The starting design is an antibody Fv that lays its long CDR-H3 loop alongside a strand of the target, a DUF1508 domain-containing protein from Methylobacterium. Every structure here, and every gain, loss or tie in binding, is a computational estimate rather than a measurement.

Target sequence: MTNEIPHPYEIEVLPLEKPAGAYRWVLRRGGKLLERSDRPHPSEEKAWASAVKALEGDLTPTGRRR

Starting design: VH: QVQLQESGPGLVKPSETLSLTCTVSGGSISDEGIYWGWIRQPPGKGLEWIGSIYGDGSTSYNPSLKSRVTISVDTSKNQFSLKMNSMTAADTAVYYCARQFELILKKPKPMTVHVIYYWGQGTLVTVSS VL: QSALTQPPSVSGAPGQRVAISCTGSSANIGGGSGVHWYQQLPRTAPKLLIYGNTFRRSGVPDRFSGSQSGTSASLVITGLQPEDEADYFCQSYDRSLNAIVFGTGTKVTVL

The predicted pose of the binder on its target:
């Protein structure tokens, strides 16, 4: 009955107070911080696009990383 | 790159057990946050999820199939496997192994995601006497 | 019966817009389970186009877009191209079945 805790990725997009109207994001994997946004984003949509790109980078392991 | 390759017999007799193996390369079967699944597709028809396994051995199964399905991992070989008992002609399908992830979106609108990010190329299994 | 229902086929001329519906229930789409879309070219494995209702996978053209409202979702292809001729499947998670569920599939034909 209980689907025990999966090991999810997690994305949050949060508003910034400064500058107002901007957004930041946090990406976690298994509850641990994996990456956070490096700059304010001017809309929720742009923040989501940035976070999703970071997620896809982690999902696609390569032999060389930056 | 992660690659998934199905292997096993292409022909199974009725009432016998199907055994398939998926070999993972370019990534580890134990990667945190990654689930490994089996999906099938009868020729010319739709997709059916069979089940999934996490690297620690914990499983989930399609309730319609669970009485005859076992999925397992072999971390030393970087493989996971499917066994399906009591095969019939209705089980003839292309069988895919898959790399899956789960995602929780917390804000602003909560959402859960259960998605298949990579598919193997598939292997046809025919059930015939 | 499939938990997610799609039209069997849709068609359009090159450059036109087509939309594919995916109709579910409160146990899946209506309950906050995201909808994902796969393209399957003939004799190949499906590949992920859109996940989480709206997120395009890297490399997918922006003429593909997804949306969700209520218990339903939609995949829209604008500027239809000959290479878009394929089968398309939606997918979600059903909490009453405790299972990943796929839509019935839609063949897109480019006229």
């Amino acid at each position: 009955m209980t689907n025990e805790i999966p090991h999810p990725y997690e994305i949050e997009v949060l508003p910034l107070e400064k500058p107002a109207g901007a957004y930041r994001w946090v990406l976690r994997r298994g509850g641990k911080l994996l990456e956070r946004s490096d700059r304010p984003h001017p809309s929720e949509e742009k923040a989501w696009a940035s976070a999703v790109k970071a997620l896809e980078g982690d999902l696609t392991p390569t032999g060389r990383r930056r | 790159q992660v690659q998934l390759q199905e292997s096993g017999p292409g022909l199974v007799k009725p009432s016998e057990t199907l055994s398939l193996t998926c070999t993972v390369s370019g990534g580890s079967i134990s990667d945190e946050g990654i689930y490994w699944g089996w999906i099938r597709q009868p020729p010319g028809k739709g997709l059916e999820w069979i089940g999934s396994i996490y690297g620690d051995g914990s499983t989930s199964y399609n309730p319609s199939l669970k009485s005859r399905v076992t999925i397992s991992v072999d971390t030393s070989k970087n493989q996971f496997s499917l066994k399906m008992n009591s095969m019939t002609a209705a089980d003839t399908a292309v069988y895919y192994c898959a790399r899956q992830f789960e995602l929780i979106l917390k804000k602003p609108k909560p959402m859960t995601v259960h998605v298949i990010y990579y598919w193997g190329q598939g292997t046809l299994v025919t059930v015939s006497s | 019966q499939s938990a997610l229902t799609q039209p069997p086929s849709v068609s359009g001329a090159p450059g036109q817009r087509v939309a594919i519906s995916c109709t579910g229930s409160s146990a899946n789409i209506g309950g906050g389970s995201g909808v994902h879309w796969y393209q399957q070219l003939p004799r190949t494995a499906p590949k992920l186009l859109i996940y989480g209702n709206t997120f395009r996978r890297s490399g997918v053209p922006d003429r593909f877009s997804g949306s969700q409202s209520g218990t339903s979702a939609s995949l829209v292809i604008t500027g239809l191209q000959p290479e878009d001729e394929a089968d398309y499947f939606c997918q979600s998670y059903d909490r009453s079945l405790n299972a990943i569920v796929f839509g019935t599939g839609t063949k897109v034909t480019v006229l």

Residues are numbered sequentially along each chain, not by an antibody scheme. The backbones of heavy-chain E102, I104 and K106 hydrogen-bond to those of target Y9 and I11, as neighbouring strands do in a sheet. Heavy-chain F101, L103 and L105 cover a hydrophobic surface formed by target Y9 and I11 and the helical residues W48, L55 and L59. Light-chain Y51 and F55 also rest on the helix, and light-chain Y51 and S58 hydrogen-bond to target E56. Each trial modifies the running best, initially this design, and only improvements are carried forward.

Trial 1 compares heavy-chain E32Y with the running best, and the computed outcome is negative for binding. The CDR-H1 glutamate only grazes target Y9, R29 and G30, whereas tyrosine lies against H7, R29 and G30 and hydrogen-bonds to H7. However, heavy-chain Y35 loses its hydrogen bond to the target H7 backbone. That loss, or the removal of a negative charge near target R29, may outweigh the added contact.

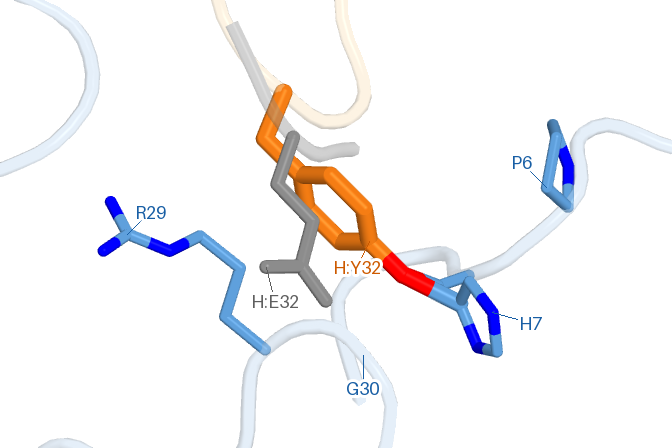
Heavy-chain E32Y, with the old side chain in gray, the new one in orange, and target P6, H7, R29 and G30 in blue. These views use one predicted model apiece and draw its polar contacts as dashes; only those that persist from model to model count as bonds in the text.

The thing to know about trial 2, heavy-chain K107R with heavy-chain Y117D, is that it strengthens the predicted interaction. Arginine keeps the lysine's contact with target L14 and also reaches E12, a suitable partner for a positive side chain. Aspartate gives up the tyrosine's packing against target E56 and L59, merely brushing the latter, and heavy-chain E102 gains contact with target I5. Neither mutation is tested alone, so the credit cannot be divided. Both are carried forward.

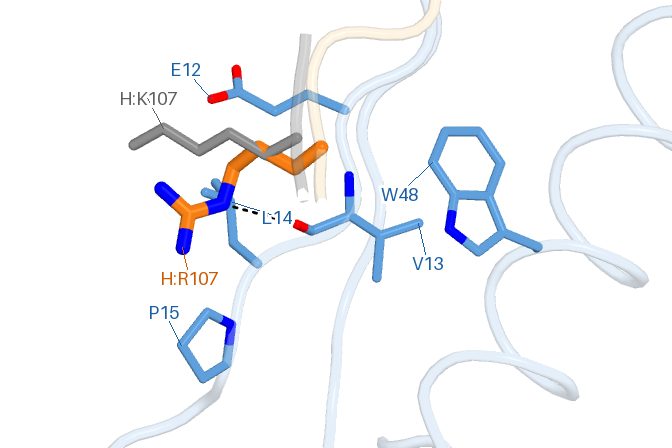
Heavy-chain K107R beside target E12, V13, L14, P15 and W48.

In trial 3, heavy-chain L103I with light-chain S58E is expected to impair binding. Isoleucine, which branches closer to the backbone, keeps target I11 and L55 but trades Y9 and E10 for W48. Heavy-chain F101 also loses target Y9. The light-chain glutamate forms a salt bridge with target K53 in place of the serine's hydrogen bonds to E56. Poorer coverage of the strand and the lost bonds are both plausible causes.

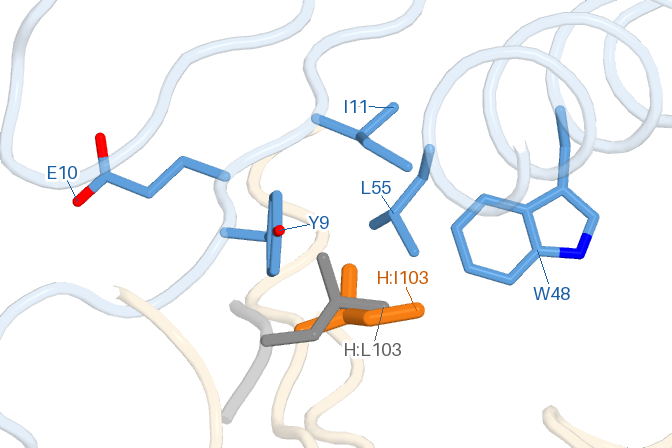
Heavy-chain L103I among target Y9, E10, I11, W48 and L55.

Trial 4 sets heavy-chain I104R and light-chain S58K against the running best, and computed binding is flat. Arginine keeps the backbone hydrogen bonds to target Y9 and I11, exchanging contact with P8 for a salt bridge to E10. Lysine loses the serine's bonds to target E56. The mutations may offset each other or may each matter little, and neither is kept.

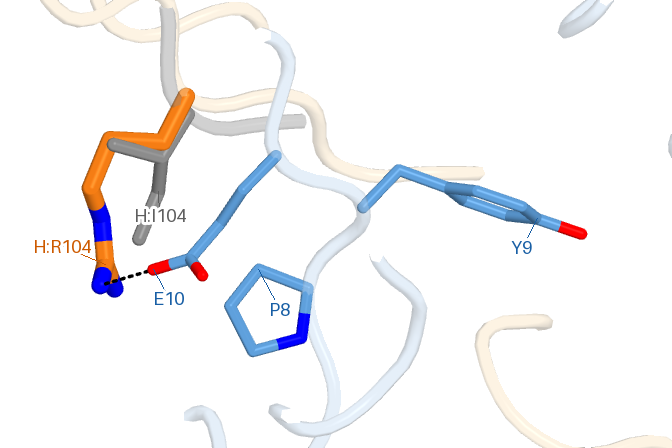
Heavy-chain I104R with target P8, Y9 and E10.

The point about trial 5, light-chain N98V, is that it leaves the modelled interaction about where it was. This CDR-L3 asparagine only skims target N3, and valine has no lasting contact, so there seems to be little at stake.

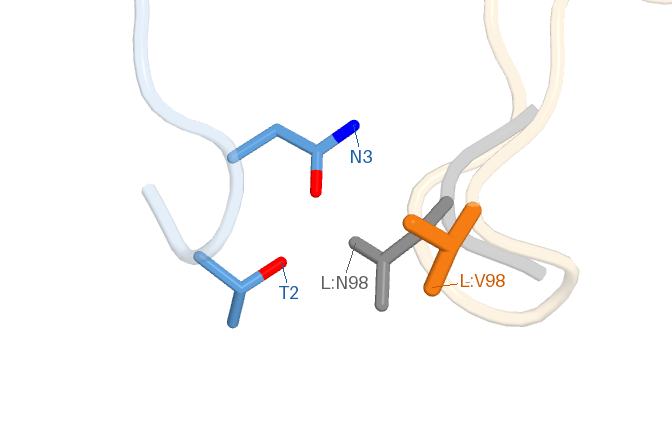
Light-chain N98V near target T2 and N3.

Light-chain Y93Q, in trial 6, is predicted to make no real difference to binding. This tyrosine also lies at the fringe, just reaching target N3, while glutamine makes no steady contact. An aromatic ring that covers so little of the target is apparently dispensable.

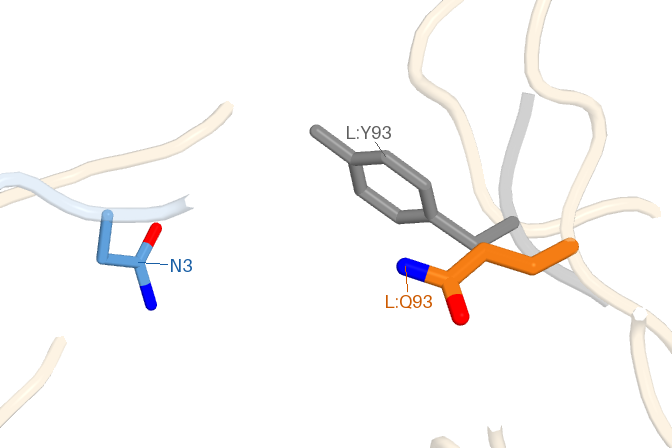
Light-chain Y93Q near target N3.

Trial 7 weighs heavy-chain Y35V against the running best, with a computed result that is level for binding. In the current design, the tyrosine makes only glancing contact with target I5, P6 and H7. The shorter valine falls out of reach, and heavy-chain Y54 loses its packing against target H7. These contacts with the target's N-terminal loop appear to contribute little.

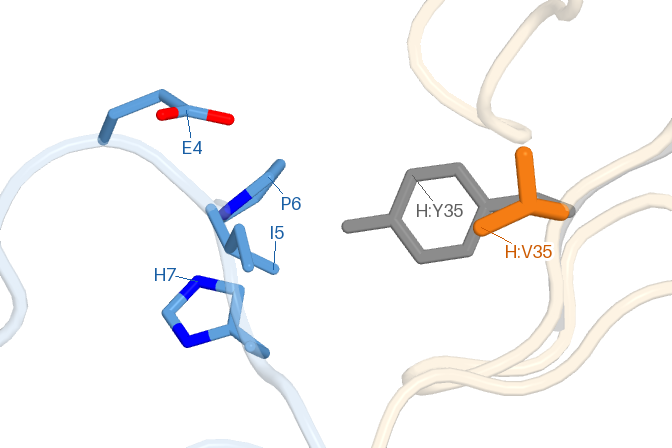
Heavy-chain Y35V with target E4, I5, P6 and H7.

What to note about heavy-chain I34M, trial 8, is that the predicted interaction hardly changes. Isoleucine grazes target Y9 and L59, while the longer methionine settles against Y9. The closer fit brings no clear benefit, perhaps because holding a flexible side chain still has its own cost.

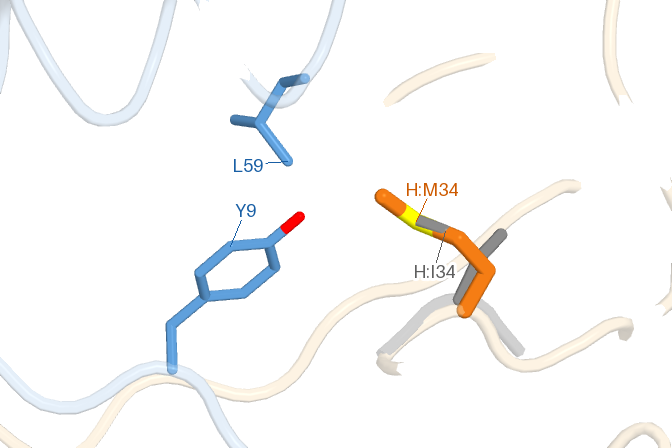
Heavy-chain I34M beside target Y9 and L59.

In trial 9, heavy-chain G27Y is expected to leave binding much the same. Glycine sits just within reach of target P61, and tyrosine instead brushes Y9, R29 and L59. Heavy-chain G33 gains a backbone hydrogen bond with target H7, but heavy-chain E32 loses the salt bridge it makes to target R29 in the running best, and heavy-chain F101 loses target Y9. The gains and losses may roughly cancel.

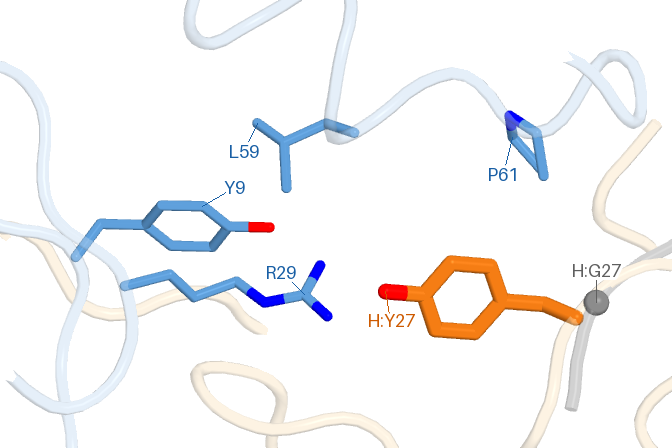
Heavy-chain G27Y with target Y9, R29, L59 and P61.

Trial 10 compares heavy-chain D117M plus light-chain S58R with the running best, and the computed effect on binding is negative. Methionine rests against target L59, which aspartate scarcely reaches. Arginine keeps the backbone hydrogen bond to target E56 but lacks the one from the serine's side chain. The added hydrophobic contact is not enough to make the pair useful, although this trial alone cannot assign the blame.

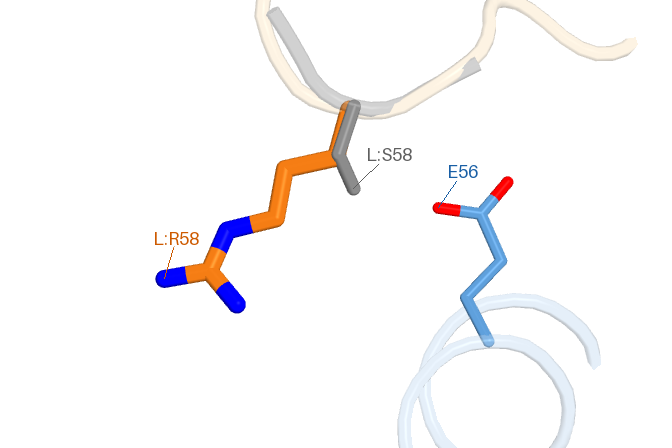
Light-chain S58R beside target E56.

The thing to know about trial 11, heavy-chain E102K, is that it strengthens the modelled interaction. Both residues touch target I5 and pair with the Y9 backbone, so the direct contacts do not explain the gain. Nearby, heavy-chain Y35 acquires a hydrogen bond to the target P6 backbone. A positive charge may also suit a stretch of target that carries E4, E10 and E12. The lysine joins the running best.

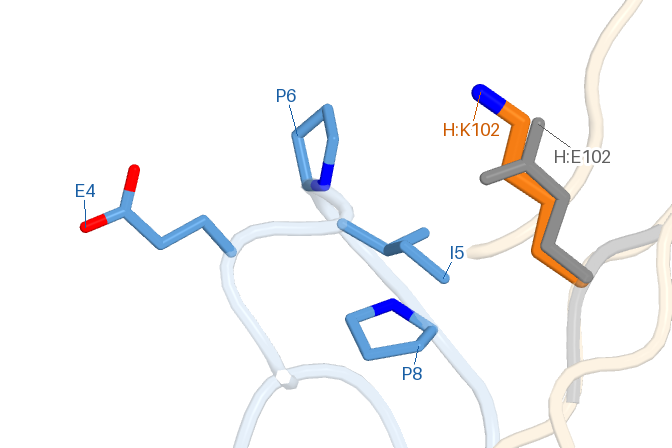
Heavy-chain E102K with target E4, I5, P6 and P8.

Light-chain S58R on its own, in trial 12, is predicted to make little difference to binding. Arginine loses the serine's hydrogen bonds to target E56 and remains only loosely in touch with it, so those bonds seem inessential. This shifts suspicion toward heavy-chain D117M in trial 10 and, less directly, heavy-chain L103I in trial 3, although the running best has changed since then.

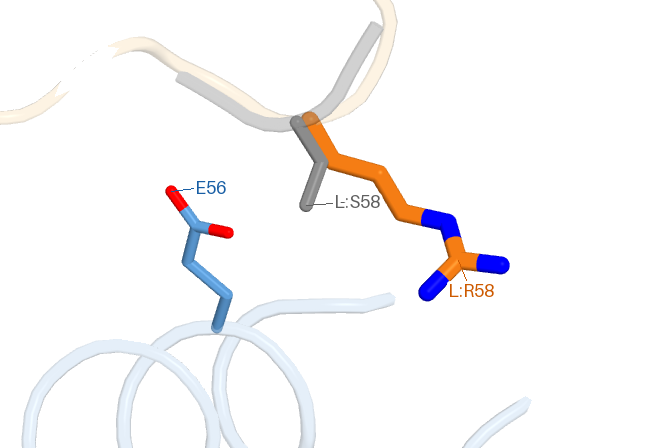
Light-chain S58R and target E56.

Trial 13 puts heavy-chain L103W against the running best, and the computed outcome is strongly negative for binding. Leucine fits among target Y9, E10, I11 and L55, where strand meets helix. Tryptophan loses target E10 and reaches V52. Heavy-chain Y35 and Y54 both lose target H7, and the hydrogen bond to target P6 disappears. New contacts, including a salt bridge from heavy-chain K102 to target E4, do not compensate. The ring is probably too bulky for this site and displaces the surrounding interface.

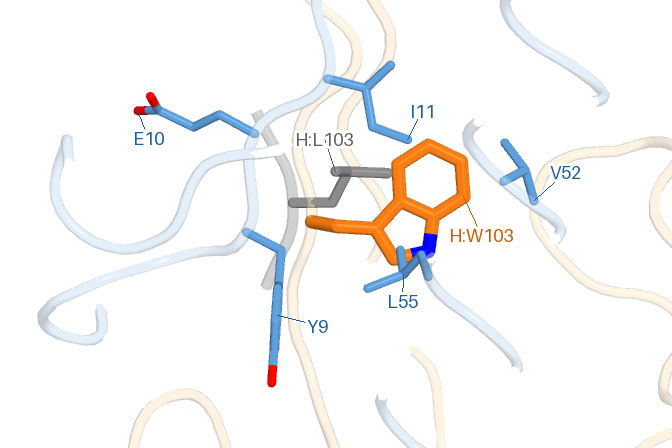
Heavy-chain L103W among target Y9, E10, I11, V52 and L55.

The point about heavy-chain R107L, trial 14, is that it weakens the predicted interaction. In the running best, arginine lies against target E12 and L14 and forms a salt bridge with E12. Leucine, shorter and uncharged, only skims target V13 and W48. The position seems to reward reach, positive charge or both.

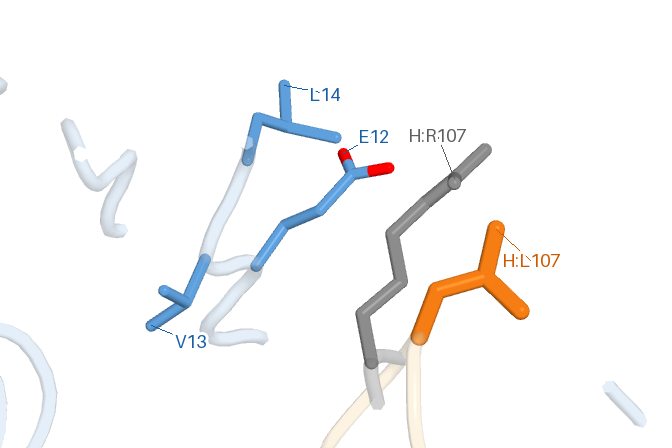
Heavy-chain R107L with target E12, V13 and L14.

In trial 15, heavy-chain M111I is expected to improve binding. Neither side chain has a steady contact with the target, so the effect is presumably indirect, with the branched isoleucine perhaps reshaping CDR-H3. Heavy-chain K106 gains packing against target I11 but loses a salt bridge to E10, heavy-chain R107 gains target W48, and heavy-chain P108 loses target E44. These exchanges do not clearly account for the result. The mutation is kept.

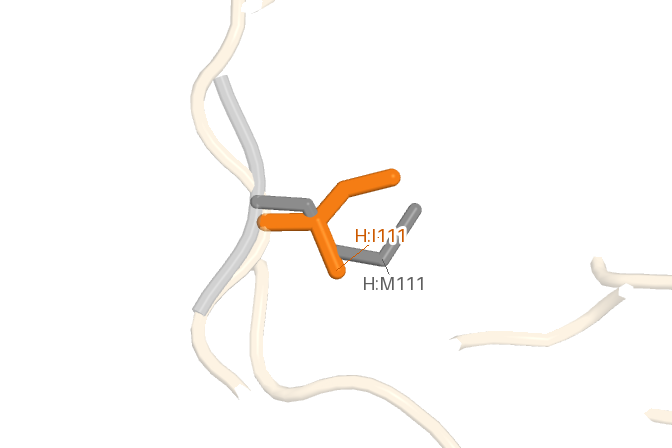
Heavy-chain M111I, with no target residue close enough to be drawn.

The best design overall carries heavy-chain E102K, K107R, M111I and Y117D with an unchanged light chain. It is predicted to bind far better than the start, and its interface is modelled with confidence.

Final design: VH: QVQLQESGPGLVKPSETLSLTCTVSGGSISDEGIYWGWIRQPPGKGLEWIGSIYGDGSTSYNPSLKSRVTISVDTSKNQFSLKMNSMTAADTAVYYCARQFKLILKRPKPITVHVIDYWGQGTLVTVSS VL: QSALTQPPSVSGAPGQRVAISCTGSSANIGGGSGVHWYQQLPRTAPKLLIYGNTFRRSGVPDRFSGSQSGTSASLVITGLQPEDEADYFCQSYDRSLNAIVFGTGTKVTVL

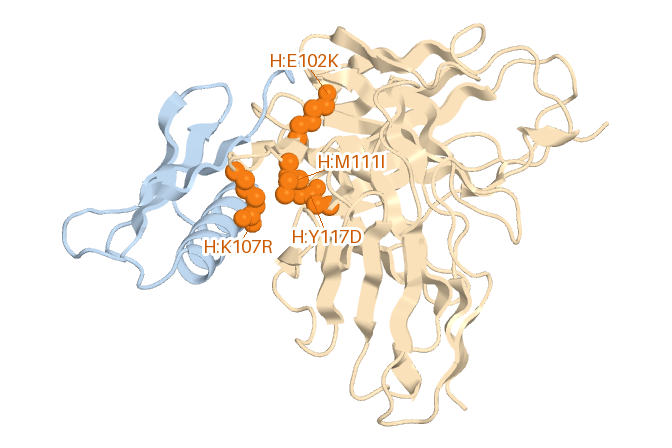
The whole final complex, with the target in pale blue, the binder in pale orange and the side chains that differ from the start as orange spheres.

For this target, the predictions favor a CDR-H3 that pairs with the backbone of target Y9 and I11 through heavy-chain positions 102, 104 and 106, while hydrophobic heavy-chain F101, L103 and L105 cover the surface between strand and helix. Light-chain Y51 and F55 add aromatic packing on the helix. Of these hydrophobic positions only heavy-chain 103 is varied, and leucine fares best there. Around this core, the preferred heavy-chain residues are lysine at 102, isoleucine at 111 and arginine at 107, introduced together with aspartate at 117. The arginine ends up against target W48, so its value may go beyond a salt bridge.

The predictions argue most strongly against tryptophan at heavy-chain 103, and also against leucine at 107, tyrosine at 32 and possibly methionine at 117. They offer little reason to pursue the substitutions tried in CDR-L3 or at light-chain 58, or to enlarge a side chain merely because it would touch more of the target.